# A nanobody against a viral dual specificity phosphatase

The target is a dual specificity phosphatase catalytic domain from a viral metagenome: MSQVTENIWIGSYQDVCNDELLNERKITHVLCCGEELDLRAGYPYSKDRIGHKIPIEDNMADEKTLDRFMEGAAKLNEWISQGRRIIVHCMAGMSRSVSVVITYLIVYKGWSYQTAYTLVKLRRWQTNIHPEFVELLEEMNPSFTHP

The starting nanobody, numbered sequentially along its chain: QVQLVESGGGLVQAGGSLRLSCAASGRLSGLLAIGWFRQAPGKEREIVGAIIKVPGFTYYADSVRGRVTISRDYAQNTVYLQMNSLKPEDTAVYYCAALLKYRLGGGFYFTGKFYWGQGTQVTVSS

Predicted complex (target, then binder):
Amino acid sequence: MSQVTENIWIGSYQDVCNDELLNERKITHVLCCGEELDLRAGYPYSKDRIGHKIPIEDNMADEKTLDRFMEGAAKLNEWISQGRRIIVHCMAGMSRSVSVVITYLIVYKGWSYQTAYTLVKLRRWQTNIHPEFVELLEEMNPSFTHP
Amino acid sequence: QVQLVESGGGLVQAGGSLRLSCAASGRLSGLLAIGWFRQAPGKEREIVGAIIKVPGFTYYADSVRGRVTISRDYAQNTVYLQMNSLKPEDTAVYYCAALLKYRLGGGFYFTGKFYWGQGTQVTVSS
């Protein structure tokens, strides 16, 4: 798992199933970005941790994908404002979870896609965003960066 | 093709200093970041620090912050890693890396690709 900001880690499903790893990082909050993953029934996040699920399909964008990215980013913003330590994951931690974190950086921190992508890729070199997600993320770049 | 060649690795005493060099050759068109990663035995490769071209700042990992400096000689196309106050935990293979953007098929969207050097061993004895 990779720390990409002060409060945000990105990891795989295997990482979140490793309670010792999460305890070592003092992770208290889990954002699941995998449609196929069951957060509510899941032992990996249920003991002393708060979970939330954003069901995003792997390897395809559909009519709900942008709204899912925005919902995940809003949840991240809420938890970060409370000083929480968060892991954002999907199955591999390479595309869906990365996309949600990049959405947060663009929308709530005002970063360009290029800057957000560069910093995440440097801190998590495994980053490999599906092209249909990249298309959505590129279109988020705020045009208000200045008149 | 971008080629990266590291030099300056070696054995150094704890508390000592070492300067690594990375000579870059080939085209760096579309450079997003250039810098240094390291890999200790049995561990994953991790960032040490990188110069991010836009907006133009240098990132350092917390484990080395305050002890390392990355600089770039644009005329010689060389990137340096100055390491001070070295600890046994800094023992690793150090890799120069360049992250270049390229457009996805169909024109308007991009992703990044790393180009790696061969690595240079740094060993810090106590």

Every structure and binding outcome here is computed, and none is measured.

## CDR3 and the target helix around Lys121

The first mutant, P55Q+L99N+F108Y, uses the starting nanobody as its template, meaning the best design so far. Binder Leu99 rests against target Thr118 and Lys121, while binder Pro55 and Phe108 graze target Thr115 and Glu138, respectively. In this mutant, the predicted hold on the target is far weaker. No reliable complex emerges, possibly because polar asparagine cannot supply leucine's nonpolar contact.

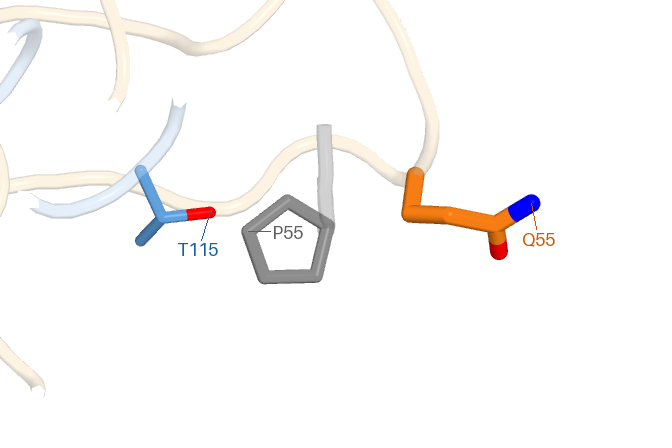
P55Q is overlaid on the template's pose near target Thr115, with the old side chain gray, the new one orange and target residues blue. These views use one predicted model apiece and draw its polar contacts as dashes; a bond that most other predictions lack is treated as absent in the text.

P55T+L99Q replaces the same proline and leucine. My read is a probable large loss in affinity. The binding mode is again uncertain, and a polar amide at binder position 99 is the shared suspect, although Pro55 changes both times.

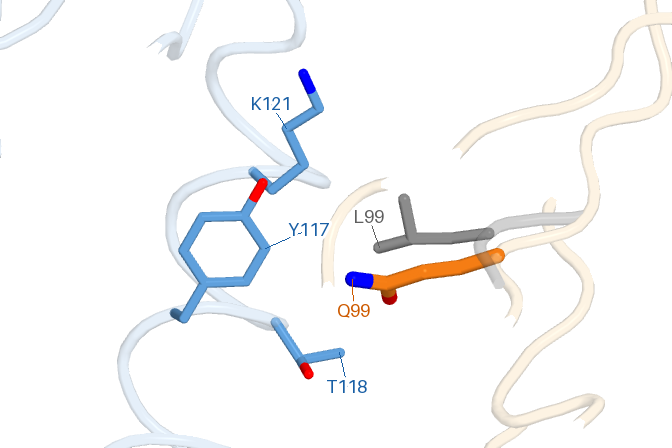
L99Q is overlaid on the template's pose beside target Tyr117, Thr118 and Lys121.

L99F+L104V+F114A changes binder Leu99 along with Leu104, which touches target Pro131 and Val134, and Phe114, which covers target Lys121, Leu122 and Trp125. Modelled engagement wanes sharply, with no dependable placement. Removing the ring at 114 may leave a gap, and adding one at 99 may crowd the helix.

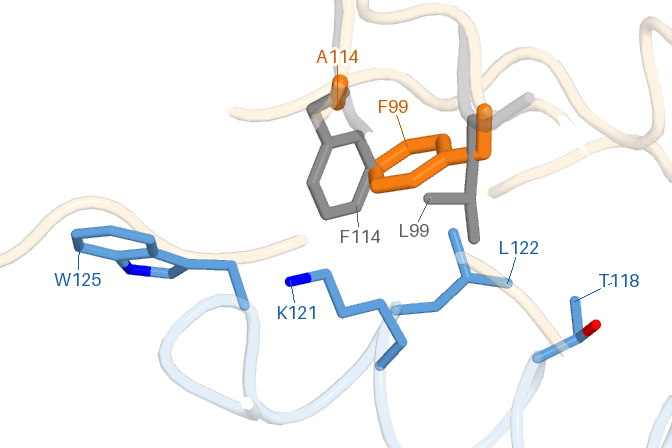
F114A+L99F is overlaid on the template's pose beside target Thr118, Lys121, Leu122 and Trp125.

## Around target Tyr117 and Leu122

A33W+G112M+F114Y enlarges binder Phe114, Ala33, which meets target Leu122, and Gly112, whose backbone hydrogen-bonds to target Tyr117. Predicted affinity turns out much lower. Without a trustworthy structure the cause is unclear, though tryptophan may not fit where alanine sits.

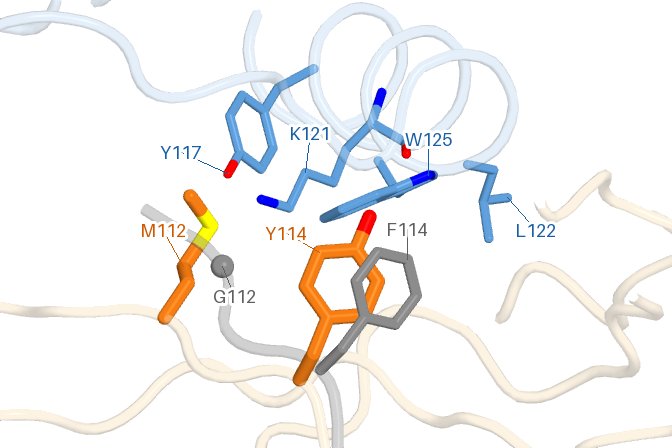
F114Y+G112M is overlaid on the template's pose beside target Tyr117, Lys121, Leu122 and Trp125.

T111D+G112V alters neighboring binder residues that both hydrogen-bond to target Tyr117. The binder's expected hold is far weaker, and its position is unresolved. A charge beside a branched side chain could disturb the loop's approach to that ring.

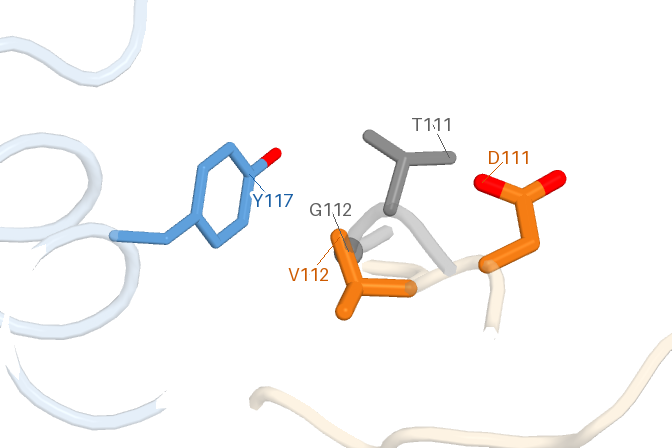
G112V+T111D is shown with target Tyr117.

## CDR2 and the aromatic stretch of CDR3

P55T+F110L replaces binder Pro55, at the edge of the interface, and Phe110, which lies against target Tyr113, Gln114 and Glu138. I read this as a probable loss in affinity. Binder Thr55 makes no lasting contact, Leu110 meets target Tyr113 and Tyr117, and binder Leu104 disengages. Leucine may cover this patch less well than a ring.

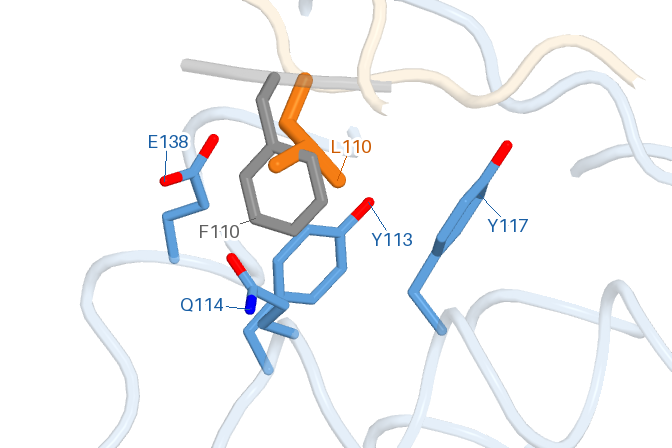
F110L is shown with target Tyr113, Gln114, Tyr117 and Glu138.

L32Y+Y109K+G112W changes binder Gly112 together with Leu32, which touches target Gln114, and Tyr109, which lies along target Val134, Glu135 and Glu138 and hydrogen-bonds to Glu139. Computed engagement falls steeply, leaving no convincing complex. Lysine ought to suit the acidic surroundings, so added bulk at 32 or 112 may be responsible.

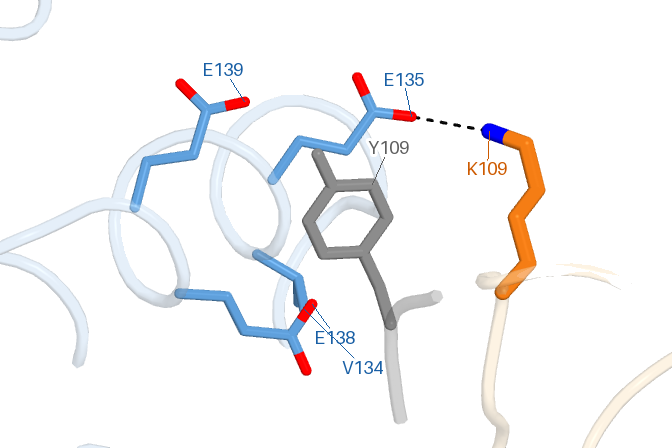
Y109K is shown with target Val134, Glu135, Glu138 and Glu139.

I52L+P55Y changes CDR2, where Ile52 touches target Thr118, Leu119 and Leu122, and Pro55 skims target Thr115. Predicted affinity turns out about the same, so the template stays. Binder Tyr55 hydrogen-bonds to target Thr115, but Leu52 misses target Thr118 and binder Lys101 loses its bond to target Gln114. Gains and losses may cancel.

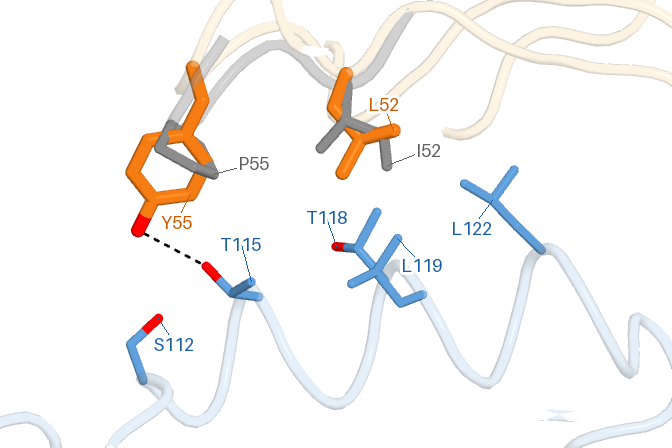
I52L+P55Y is shown with target Thr115, Thr118, Leu119 and Leu122.

F57M+F110W replaces binder Phe57, which leans on target Leu119, and Phe110, beside target Tyr113, Gln114 and Glu138. The predicted hold is stronger, and this mutant becomes the template. Binder Trp110 spans target Tyr113, Gln114 and Tyr117, while binder Met57 and Leu104 lack steady contacts. The broad indole ring probably suits the target's tyrosines, though its effect is not isolated.

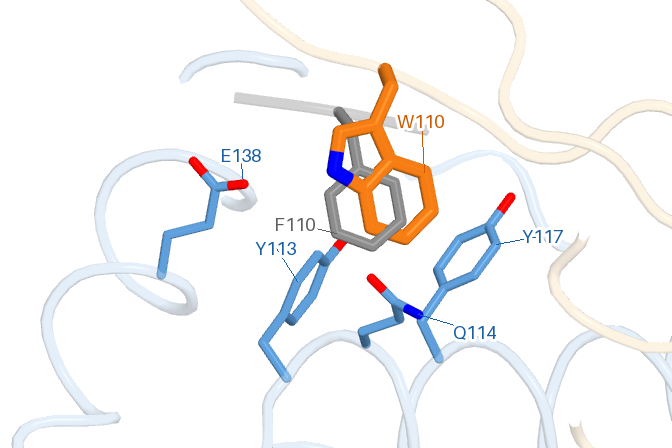
F110W is shown with target Tyr113, Gln114, Tyr117 and Glu138.

## Along the target helix from Tyr113 to Arg123

I52L+T111P changes binder Ile52, now against target Thr118 and Leu122, and Thr111, bonded to target Tyr117. My read is probably a large loss in affinity, with no settled binding mode. Since I52L is tolerated in an earlier mutant, proline's constraint on the CDR3 backbone is the likelier cause.

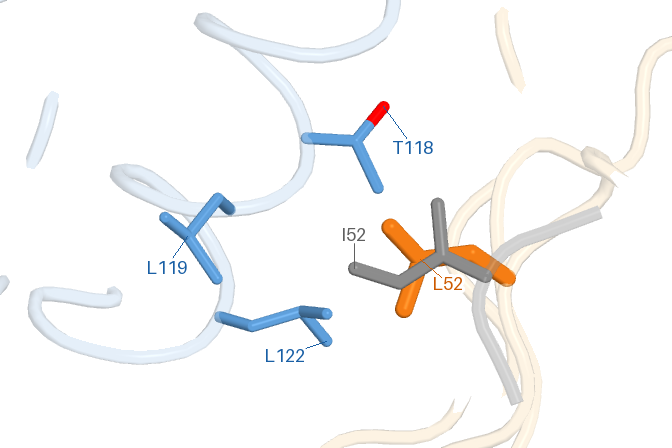
I52L is shown with target Thr118, Leu119 and Leu122.

I52V+W110T+G112F replaces the same isoleucine, plus the tryptophan and glycine that meet target Tyr117. Modelled engagement wanes. Binder Phe112 takes over the patch of target Tyr113, Gln114 and Tyr117, and binder Thr110 hydrogen-bonds to target Glu138. Binder Val52 makes only faint contact, and Thr111 loses its bond. The relocated ring seems an incomplete substitute for tryptophan.

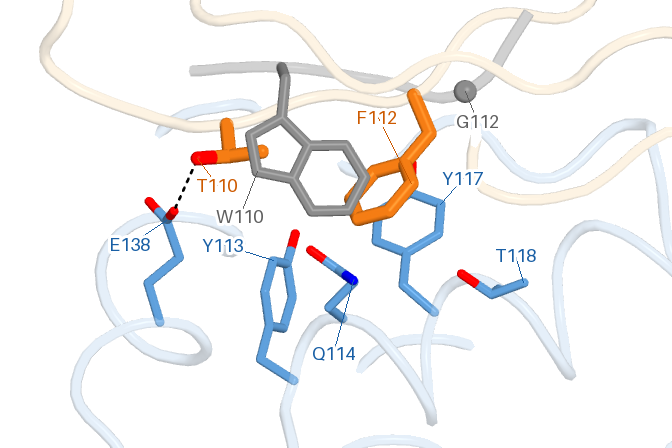
W110T+G112F is shown with target Tyr113, Gln114, Tyr117, Thr118 and Glu138.

Y59F+G112M alters binder Gly112 and Tyr59, which contacts target Leu119 and hydrogen-bonds to target Arg123. Computed affinity is essentially unchanged, and the template stays. Binder Phe59 still touches target Arg123, while Met112 trades the backbone bond for contact with target Tyr117, Thr118 and Lys121. A flexible side chain can apparently fit here, perhaps offsetting the lost bonds.

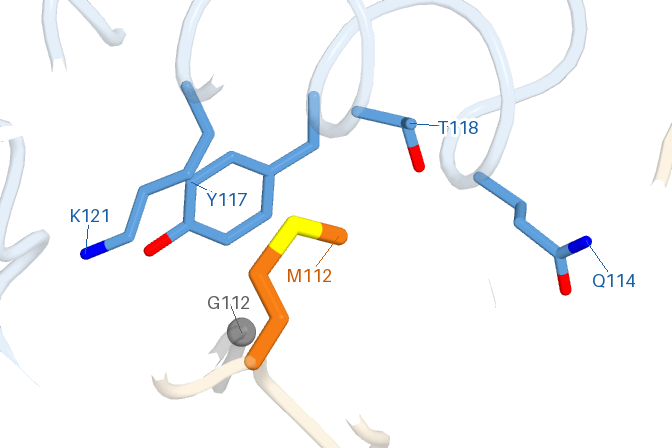
G112M is shown with target Gln114, Tyr117, Thr118 and Lys121.

Y59M+G112D revisits these partners of target Arg123 and Tyr117. The predicted hold is far weaker. Yet binder Met59 reaches target Leu119, Leu122 and Arg123, and binder Asp112 hydrogen-bonds to target Tyr117 and forms a salt bridge with Lys121. Meanwhile, binder Trp110 loses target Gln114 and binder Thr111 loses its bond. Stripping water from aspartate and shifting the loop may cost more than the new contacts repay.

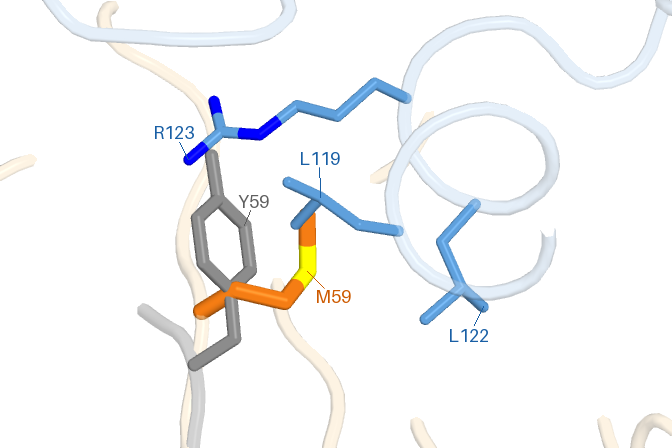
Y59M is shown with target Leu119, Leu122 and Arg123.

## CDR3 between target Glu138 and Trp125

I52V+Y109S+T111I changes binder Ile52, against target Thr118 and Leu122; Tyr109, now against target Pro131 and Val134; and Thr111, bonded to target Tyr117. Predicted engagement intensifies, making this the template. Binder Ser109 hydrogen-bonds to target Glu138, while binder Val52 and Ile111 only brush the surface. Framework Glu44 and Arg45 gain bonds to target Gln126 and Trp125, respectively. The nanobody may seat better overall, but no single replacement can take the credit.

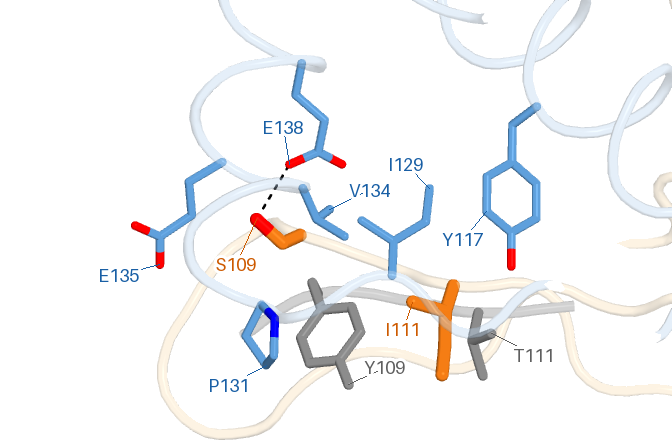
Y109S+T111I is shown with target Tyr117, Pro131, Val134 and Glu138.

L32A+G112T+F114M alters the binder's leucine beside target Gln114, its glycine at target Tyr117 and its ring over target Lys121, Leu122 and Trp125. I read a probable large loss in affinity. No credible arrangement is found, perhaps because nonpolar coverage shrinks while a branched residue strains the loop.

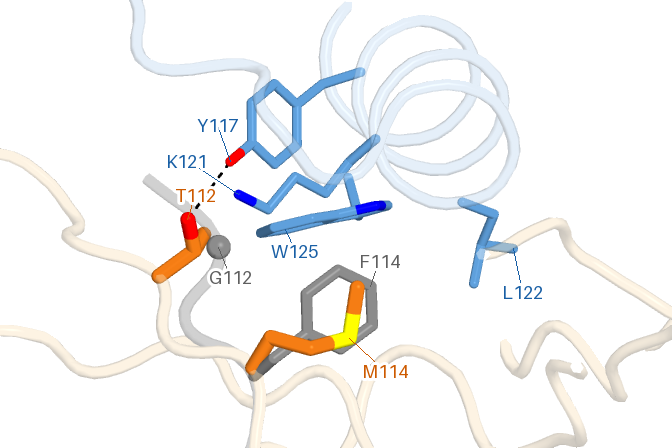
F114M+G112T is shown with target Tyr117, Lys121, Leu122 and Trp125.

## The rim of the interface

T58N+F108D replaces binder Thr58, which has no stable target contact, and Phe108, which grazes target Glu138. Predicted affinity turns out higher, and both replacements enter the template. Neither new residue adds contact. Binder Met57 now meets target Trp111 and Thr115, while binder Phe37 leaves target Leu122 and binder Tyr59 loses its hydrogen bond. These shifts do not clearly explain the gain.

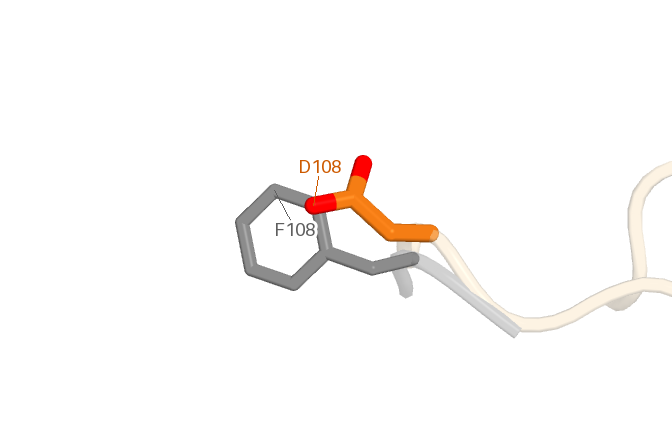
F108D is shown with no target residue near enough to draw.

L28M+M57I changes binder Leu28, which lacks lasting contact, and Met57, against target Trp111 and Thr115. The expected hold is about the same, so the template stays. Binder Ile57 loses those contacts, perhaps offset by restored bonds from binder Val54 to target Thr115 and from binder Tyr59 to target Arg123.

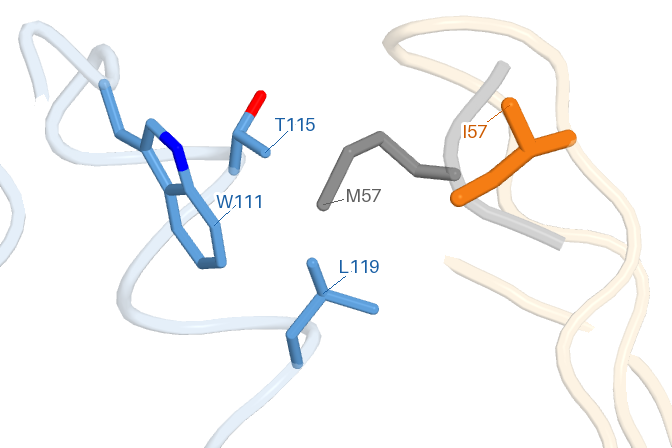
M57I is shown with target Trp111, Thr115 and Leu119.

## The whole interface

The best design carries I52V+F57M+T58N+F108D+Y109S+F110W+T111I and is predicted to bind far better than the start.

Its sequence: QVQLVESGGGLVQAGGSLRLSCAASGRLSGLLAIGWFRQAPGKEREIVGAIVKVPGMNYYADSVRGRVTISRDYAQNTVYLQMNSLKPEDTAVYYCAALLKYRLGGGDSWIGKFYWGQGTQVTVSS

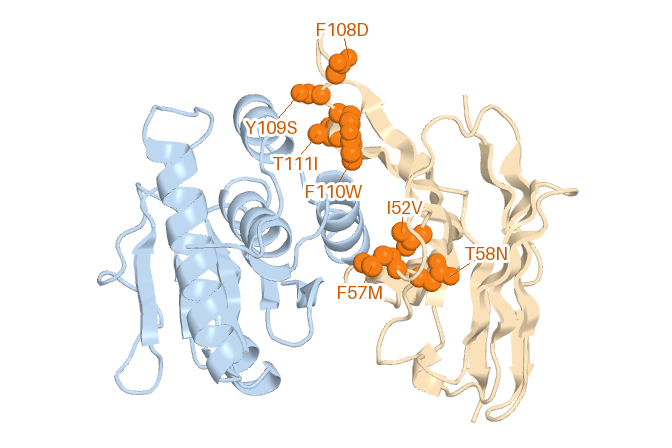
The final complex shows the target in pale blue and the binder in pale orange, with side chains that differ from the start as orange spheres.

The predictions favor nonpolar coverage of the target helix. That means a large aromatic at binder position 110 against target Tyr113, Gln114 and Tyr117, with binder Leu99 and Phe114 over target Lys121 and Leu122. Binder Ala33, Ile47 and Ala50 also surround target Leu122, and framework Phe37 and Arg45 hold target Trp125.

Binder Lys101, Ser109 and the Gly112 backbone supply hydrogen bonds to target Gln114, Glu138 and Tyr117, respectively. Glycine is the safest choice at binder position 112, although methionine can be tolerated, and position 111 accepts isoleucine without a hydrogen bond.

On the binder, the predictions disfavor polar amides at 99, a smaller side chain at 110, proline or aspartate at 111, branched, aromatic or acidic residues at 112, and loss of phenylalanine at 114. Each preference is an inference from replacements made in combination.